The binder covers a surface of the bacterial Death on curing protein-like protein made of several helices, two short strands, a loop and the C-terminal tail. Nothing here is measured at the bench: structures and outcomes alike are computed.

Target: MNEPTWLTEQMVLAIHEDLISQYGGLSGVRDSPLLAASLARPQHRFSYQSEVSLWELAAAYCFALCKNHPFVDGNKRTAFMAMYIFLGLNGYGFNAPEPEIVLVMEGLASGEIDENALHVWLEKYADKLL

Starting antibody Fv: VH: QVQLVQSGAEVKKPGASVKVSCKASGYIFLIYAIHWVRQAPGQGLEWMGYILPLRNRASYHQNFKDRVTMTRDTSISTAYMELSRLRSDDTAVYYCARGPGFSTTQTSLDIWGQGTTVTVSS VL: DIVMSQSPSSLSASVGDRVTITCKSSQSLLKKKNGNSALAWYQQKPGKSPKLLIYWASYRASGVPDRFSGSGSGTDFTLTISSLQPEDFATYYCQQGYDPITFGQGTKLEIK

The predicted pose of the binder on its target:
């Protein structure tokens, strides 16, 4: 695949601040090295895998941010939204039932859903944009 | 709180244009579609089209494509619908509504503006 | 365009009644990829904007009371209100979610 448009740290920080502003919680980065590592994960996958899909890259963002917990609060919501915006920047919309999103994100946080299952789920609900 | 707030009522003559604004608050404006739906007096709902704010791309229903323009200003989280060459049968309440995600299939409209009454009369 | 047909056009009922409204599409709304049908239900009170009740045929929107339920797949869909409340007297619309989006003609629910 062609190289996608990547999320920048500035974009993810803006997403996080906006989500805290709207949904509450403590703002701030808990662990800057983990934030950097989380955002690097999809780029590393792209560099080392010749047959990586856009869904795998989106899942890598969501998994890393959710698992590494780089923010004080709002890691699950930020992880989901980062994945969502990454897909949108690369020409795909994502639309899934809200109860299913909640269950998937809870399962990701608990470890019941792994990164591979996550990208399969993403592909199920992703559609090409105009 | 998530909301869409529209501009006030308009009275126009046939042949004029109207531009309705829709200001979003309480959510990330860029990541949701904004649809425009109108309702003539005593009638049902008529979909006009949508805009994708992040990509600045719009799609219009065939019935309106020659007369409608949908735009947005991301700096103020506001979408616009402009309808030109107005006719008396364009008299309606015009709604903006948020579509979930960037998806253009399986769309539902979860947040609606309060509506803008446009009256077109001689 | 996909034509959406609602039945009945109007309905009178009493508080506490069970009410059903049907909606039929001119072609299947099922998206095979995810197994969901692109069908939503809206409530509209006079002078107010529509309010989303049900999306994808059977998912209740946030904040919608559980007396509202949706069912059906493909072309035939039903909105059910299990025990009618005074605030439920309104016009109800179904909507199919493929471009171009179309709505049913509406069902007016009136107090008996």
């Amino acid at each position: 695949m062609n190289e996608p448009t990547w999320l920048t740290e500035q974009m993810v920080l803006a997403i996080h601040e906006d989500l805290i502003s709207q949904y509450g919680g403590l703002s701030g980065v808990r662990d800057s090295p983990l934030l950097a590592a989380s955002l690097a994960r999809p780029q590393h996958r792209f560099s080392y895998q010749s047959e990586v899909s856009l869904w795998e890259l989106a899942a890598a963002y969501c998994f890393a941010l959710c698992k590494n917990h780089p923010f004080v609060d709002g890691n699950k919501r930020t992880a989901f939204m980062a994945m969502y915006i990454f897909l949108g920047l690369n020409g795909y919309g994502f639309n899934a039932p809200e109860p299913e999103i909640v269950l998937v994100m809870e399962g990701l946080a608990s470890g019941e859903i792994d990164e591979n299952a996550l990208h399969v789920w993403l592909e199920k609900y992703a559609d090409k944009l105009l | 709180q998530v909301q869409l707030v529209q501009s006030g009522a308009e009275v126009k003559k046939p042949g004029a244009s109207v531009k309705v604004s829709c200001k979003a608050s309480g959510y990330i404006f860029l990541i949701y579609a904004i649809h425009w739906v109108r309702q003539a007096p005593g009638q049902g709902l008529e979909w006009m089209g949508y805009i994708l704010p992040l990509r600045n791309r719009a799609s219009y229903h065939q019935n309106f494509k020659d007369r409608v323009t949908m735009t947005r200003d991301t700096s103020i989280s506001t979408a616009y619908m402009e309808l030109s060459r107005l006719r008396s049968d364009d008299t309606a309440v015009y709604y903006c509504a948020r579509g979930p995600g960037f998806s253009t299939t399986q769309t539902s409209l979860d947040i609606w503006g309060q509506g803008t009454t446009v009256t077109v009369s001689s | 365009d996909i034509v959406m047909s609602q039945s009945p056009s109007s309905l009178s009922a009493s508080v506490g009644d069970r009410v059903t409204i049907t909606c039929k599409s001119s072609q299947s709304l099922l998206k095979k990829k995810n197994g969901n049908s692109a069908l939503a239900w809206y409530q509209q009170k006079p002078g107010k904007s529509p309010k989303l009740l049900i999306y994808w045929a059977s998912y209740r929107a946030s904040g919608v009371p559980d007396r509202f339920s949706g069912s059906g797949s493909g072309t035939d869909f039903t909105l059910t209100i299990s025990s009618l409340q005074p605030e439920d007297f309104a016009t109800y619309y179904c909507q199919q979610g493929y471009d171009p989006i179309t709505f049913g003609q509406g069902t007016k629910l009136e107090i008996k």

Binder residues carry HC or LC for the heavy or light chain, numbered sequentially along each. Residues without a prefix belong to the target.

## Mutant 1

HC I31→T/T104→S changes an isoleucine that rests on M81, Y84 and I85, and a threonine that grazes K128 and L129. The mutant scores above the start and becomes the working design. HC T31 loses M81 but keeps I85 and the hydrogen bond from its backbone to Y84, while HC S104 bonds to the K128 backbone. That new bond may help, though neither edit is tested alone.

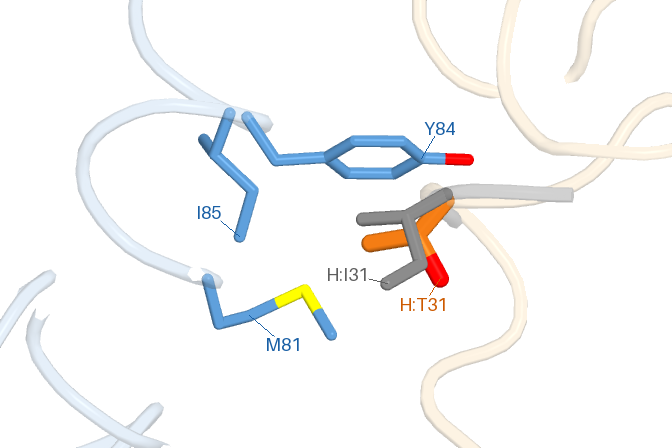
HC I31→T, with the old side chain gray, the new one orange, and target M81, Y84 and I85 blue. Each close-up shows one of several predicted models, with close polar atoms joined by dashes; the discussion ignores those that don't recur across predictions.

## Mutant 2

HC Q106→I replaces a CDR-H3 glutamine whose backbone bonds to N95. The modelled interface deteriorates. Isoleucine makes no lasting contact, neighbouring residues take over bonding to N95, and HC R55 releases the tail. The branched side chain may reshape the loop.

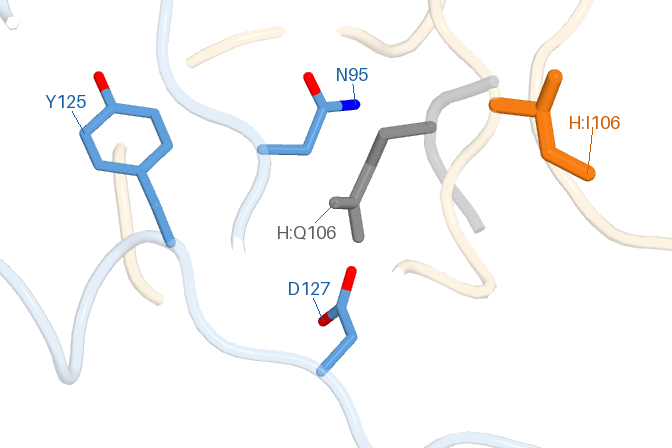
HC Q106→I beside N95, Y125 and D127.

## Mutant 3

HC F102→E/S103→T comes with LC Y55→L/W56→L. HC F102 lies against Y84, G88, G93 and L129, while HC S103 only brushes the target. Both light-chain rings cover P97, with LC Y55 also bonding to the E98 backbone and LC W56 touching Y125. This mutant comes out far behind in the prediction and cannot be placed reliably. Losing three aromatic rings plausibly removes too much packing.

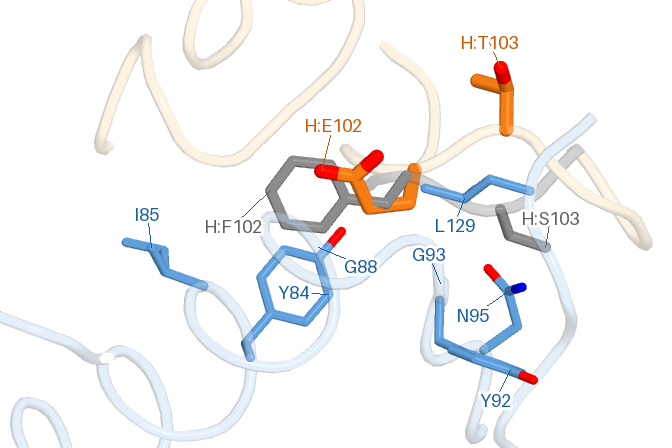
HC F102→E/S103→T near Y84, G88, N95 and L129.

## Mutant 4

HC F102→L, at the same Y84 patch, joins LC N34→L/N36→Y/Y59→G. LC N34 sits against K124 and Y125 and bonds to the K124 backbone, LC N36 bonds to Y125, and LC Y59 covers P97 and P99. The result is far inferior by the score. With no dependable binding geometry, the cost cannot be divided among the edits.

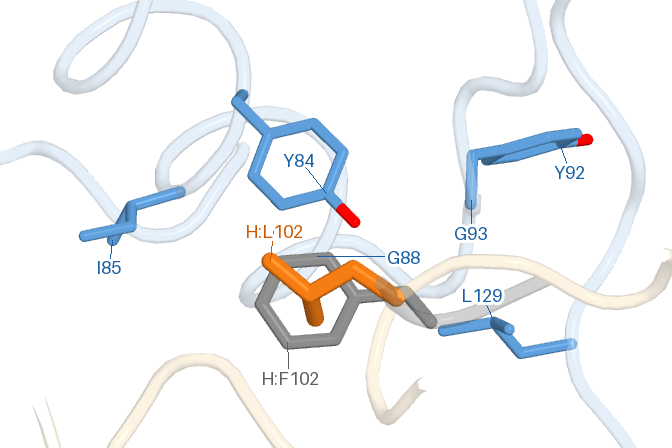
HC F102→L among Y84, G88, G93 and L129.

## Mutant 5

LC N34→L alone replaces the CDR-L1 asparagine that touches K124 and Y125. It scores far below the working design, again without a reliable placement. Leucine is similar in size but cannot hydrogen-bond through its side chain, suggesting that this helix end favors a polar partner. This edit could suffice to explain mutant 4.

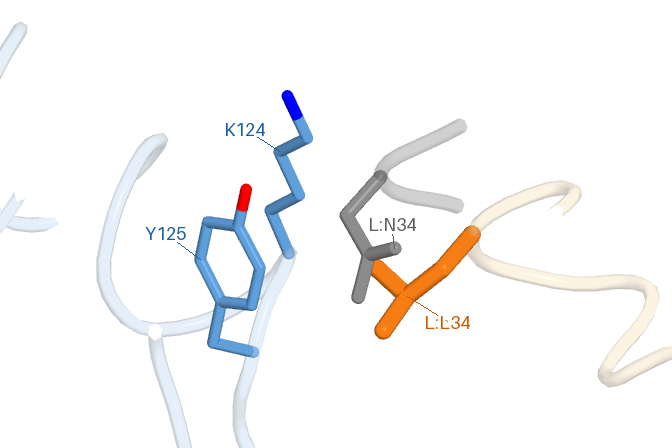
LC N34→L beside K124 and Y125.

## Mutant 6

LC N34→F changes the same asparagine, while HC T105→Q replaces a threonine bonded to D127. The modelled interface deteriorates sharply, leaving the binder's position uncertain. A second nonpolar replacement is consistent with a need for the amide, although the heavy-chain edit may contribute.

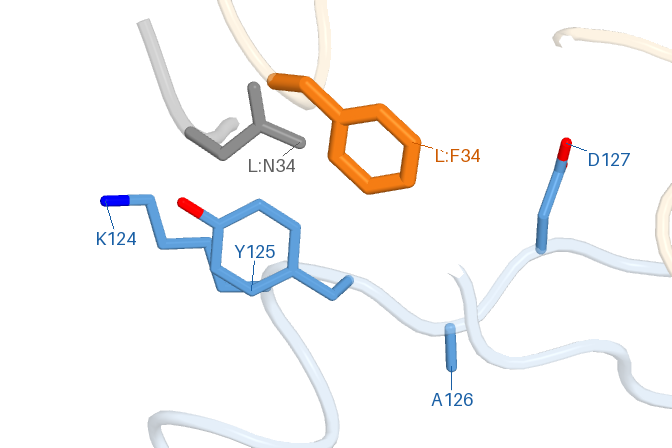
LC N34→F near K124, Y125, A126 and D127.

## Mutant 7

HC L52→W enlarges a CDR-H2 leucine lying against L129 and L130. The mutant comes out behind in the prediction. Tryptophan touches G88 and L129 but not L130, and HC R55 and HC R57 lose their tail contacts. Its bulk probably disturbs the fit around the tail.

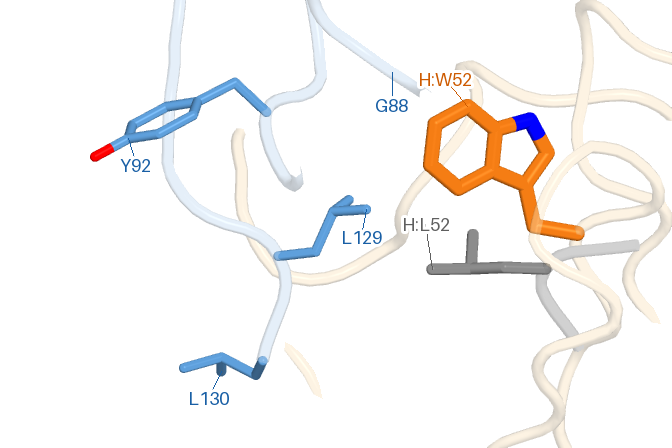
HC L52→W with G88, Y92, L129 and L130.

## Mutant 8

LC K33→E/Y59→R replaces a lysine that touches K124 and bonds to the E123 and A126 backbones, and the tyrosine over P97 and P99. The pair scores far below the working design and yields no trustworthy complex. Glutamate cannot donate hydrogen bonds to backbone carbonyls, and arginine offers the prolines no ring, so either edit could be responsible.

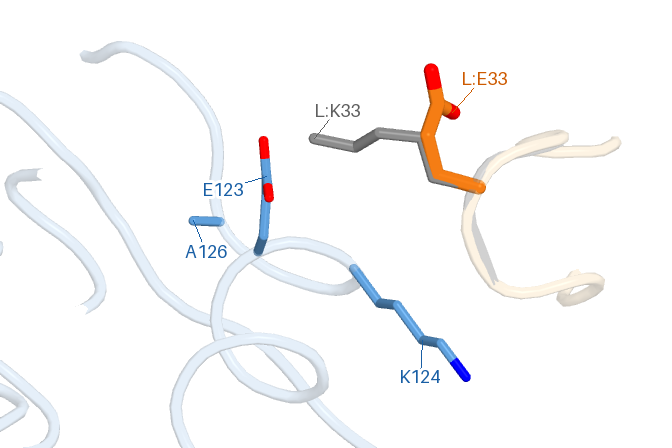
LC K33→E near E123, K124 and A126, with the mutant superimposed on the earlier design's pose.

## Mutant 9

HC P100→R replaces a CDR-H3 proline that only skims Y84 and N95. The modelled interface improves, and the edit is carried forward. Arginine bonds to N95 and the A96 backbone and forms a salt bridge with E98, while HC F102 gains a backbone-to-backbone bond with F94. A long hydrogen-bond donor seems to suit this polar stretch, though removing proline's backbone constraint may also matter.

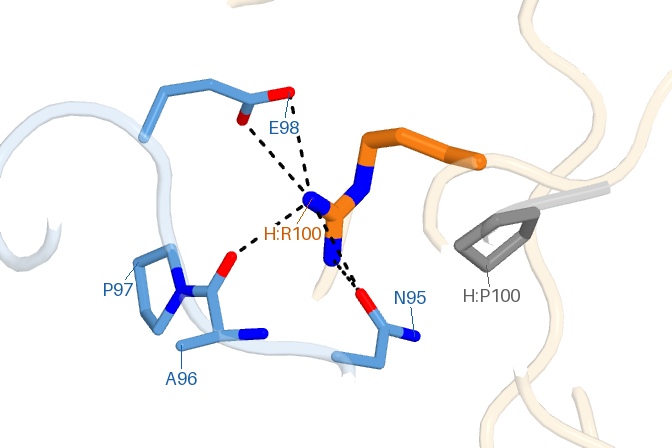
HC P100→R alongside N95, A96, P97 and E98.

## Mutant 10

HC R55→Y changes a CDR-H2 arginine that leans on L129 and bonds to the L130 backbone. The mutant is inferior by the score. Tyrosine keeps L129 and bonds to the G88 backbone instead, while HC R57 loses L130. Positive charge may better suit the end of the target chain.

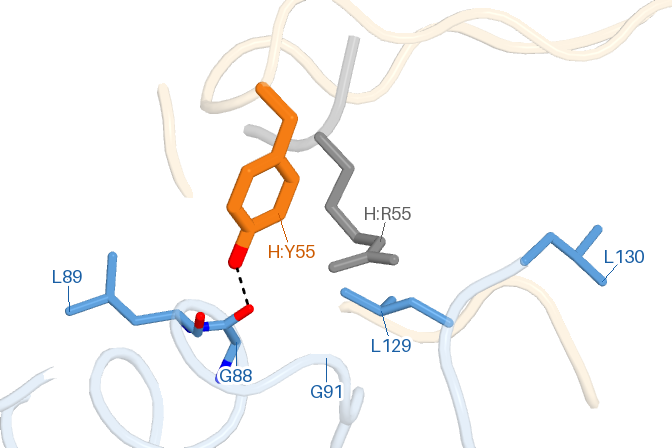
HC R55→Y near G88, L129 and L130.

## Mutant 11

HC Y32→R/S103→F/T105→V accompanies LC N36→L. Beforehand, HC Y32 grazes Y84, HC S103 touches N95, HC T105 bonds to D127, and LC N36 now only brushes Y125. The mutant comes out ahead in the prediction and becomes the working design.

HC F103 settles against Y84, I85, G88 and L129, HC F102 reaches M81, and LC L36 covers P97 and Y125. HC R32 has no stable contact, HC V105 gives up D127, and HC T31 loses Y84. Added hydrophobic packing probably outweighs the lost hydrogen bonds, but no single edit can be credited.

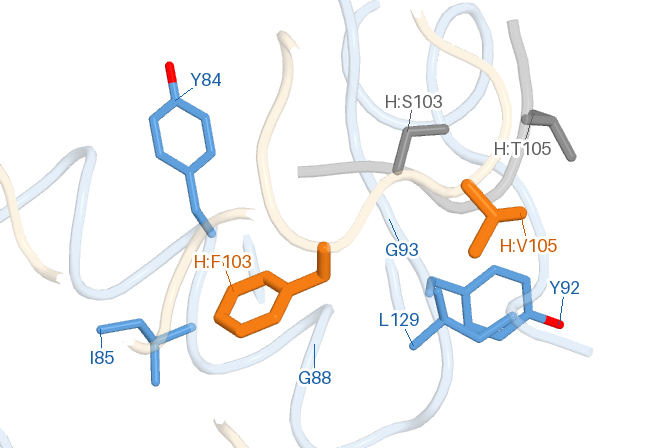
HC S103→F/T105→V near Y84, I85, G88 and L129, with the old binder superimposed on the new pose.

## Mutant 12

HC T31→K/R55→N replaces a threonine resting on I85 and an arginine now bonded to the L89 backbone. It scores below the working design. Lysine touches M81 instead, and asparagine makes no persistent contact. Other residues pick up L130 and N95, apparently too little to compensate.

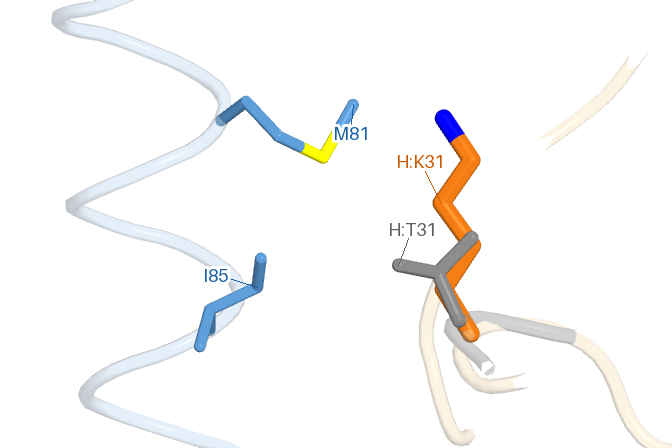
HC T31→K beside M81 and I85.

## Mutant 13

HC I28→M/R100→V changes an isoleucine against D18, L19 and M81, and the arginine bonded to N95 and the A96 backbone. The prediction is essentially level, and the working design stays. Methionine trades L19 for I15, valine scarcely reaches N95, and HC S104 gains contact with N95. The changes may offset each other, or arginine may be dispensable here.

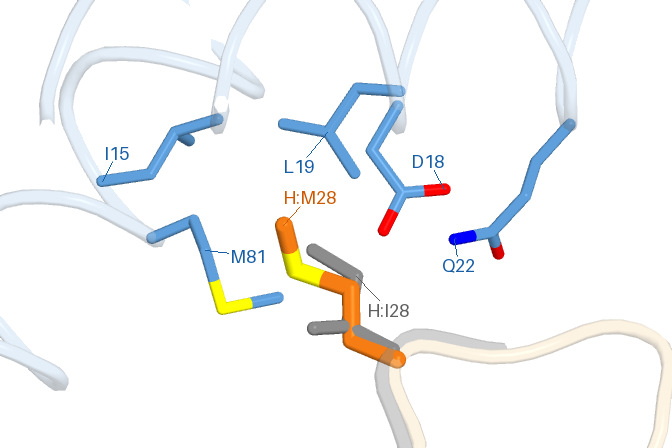
HC I28→M among I15, D18, L19 and M81.

## Mutant 14

HC T31→R/F102→N replaces the threonine on I85 and the ring on M81 and Y84. The modelled interface deteriorates. Arginine, like lysine earlier, exchanges I85 for M81. Asparagine retains Y84 and the backbone bond to F94 but loses M81. Either loss of hydrophobic packing could explain the decline.

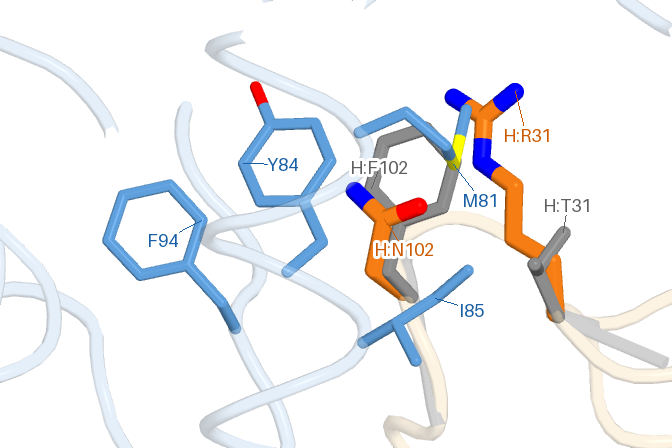
HC T31→R/F102→N with M81, Y84, I85 and F94.

## Mutant 15

HC F102→Y and LC L36→R alter the ring on M81 and Y84 and the leucine on P97 and Y125. The mutant scores about even with the working design and is not adopted. Tyrosine preserves the ring's contacts. Arginine loses P97 but bonds to Y125 and forms a salt bridge with E100, plausibly an even exchange.

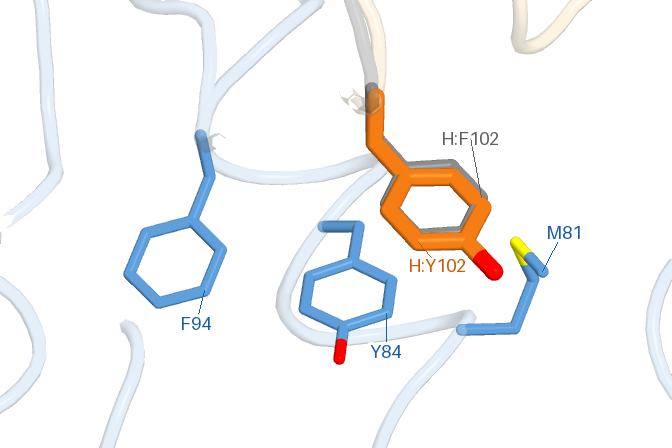
HC F102→Y beside M81, Y84 and F94.

## Resulting design

Mutant 11 is best overall, scoring far above the start with a confidently predicted interface. It carries HC I31→T/Y32→R/P100→R/S103→F/T104→S/T105→V and LC N36→L.

Final sequence: VH: QVQLVQSGAEVKKPGASVKVSCKASGYIFLTRAIHWVRQAPGQGLEWMGYILPLRNRASYHQNFKDRVTMTRDTSISTAYMELSRLRSDDTAVYYCARGRGFFSVQTSLDIWGQGTTVTVSS VL: DIVMSQSPSSLSASVGDRVTITCKSSQSLLKKKNGLSALAWYQQKPGKSPKLLIYWASYRASGVPDRFSGSGSGTDFTLTISSLQPEDFATYYCQQGYDPITFGQGTKLEIK

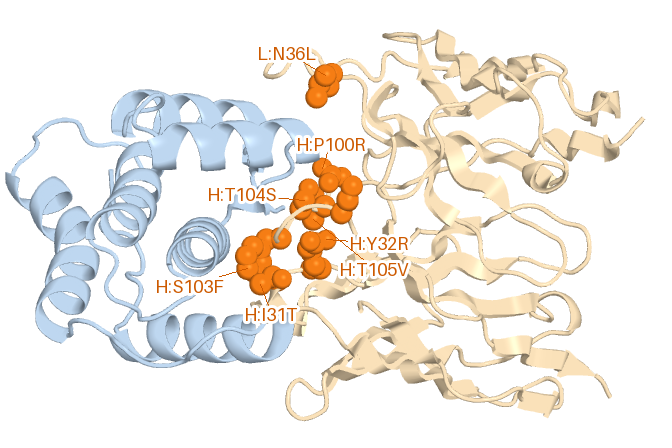
The final complex, with the target pale blue, the binder pale orange, and side chains that differ from the start as orange spheres.

The predictions favor aromatic rings at HC 102 and HC 103 over the hydrophobic patch around Y84, supported by backbone bonds to F94 and N95, including that of HC Q106. Around P97 they favor designs retaining LC Y55, LC W56 and LC Y59, although these rings are only tested in combinations. At the helix ending in Y125, the clearest preference is for polar LC N34, with LC K33 donating bonds alongside.

Arginine is preferred to proline at HC 100. Valine there, tyrosine at HC 102 and arginine at LC 36 appear tolerable in paired edits. The predictions disfavor nonpolar residues at LC 34, tryptophan at HC 52, isoleucine at HC 106 and replacing HC R55. Less certainly, they argue against negative charge at LC 33 and long basic side chains at HC 31.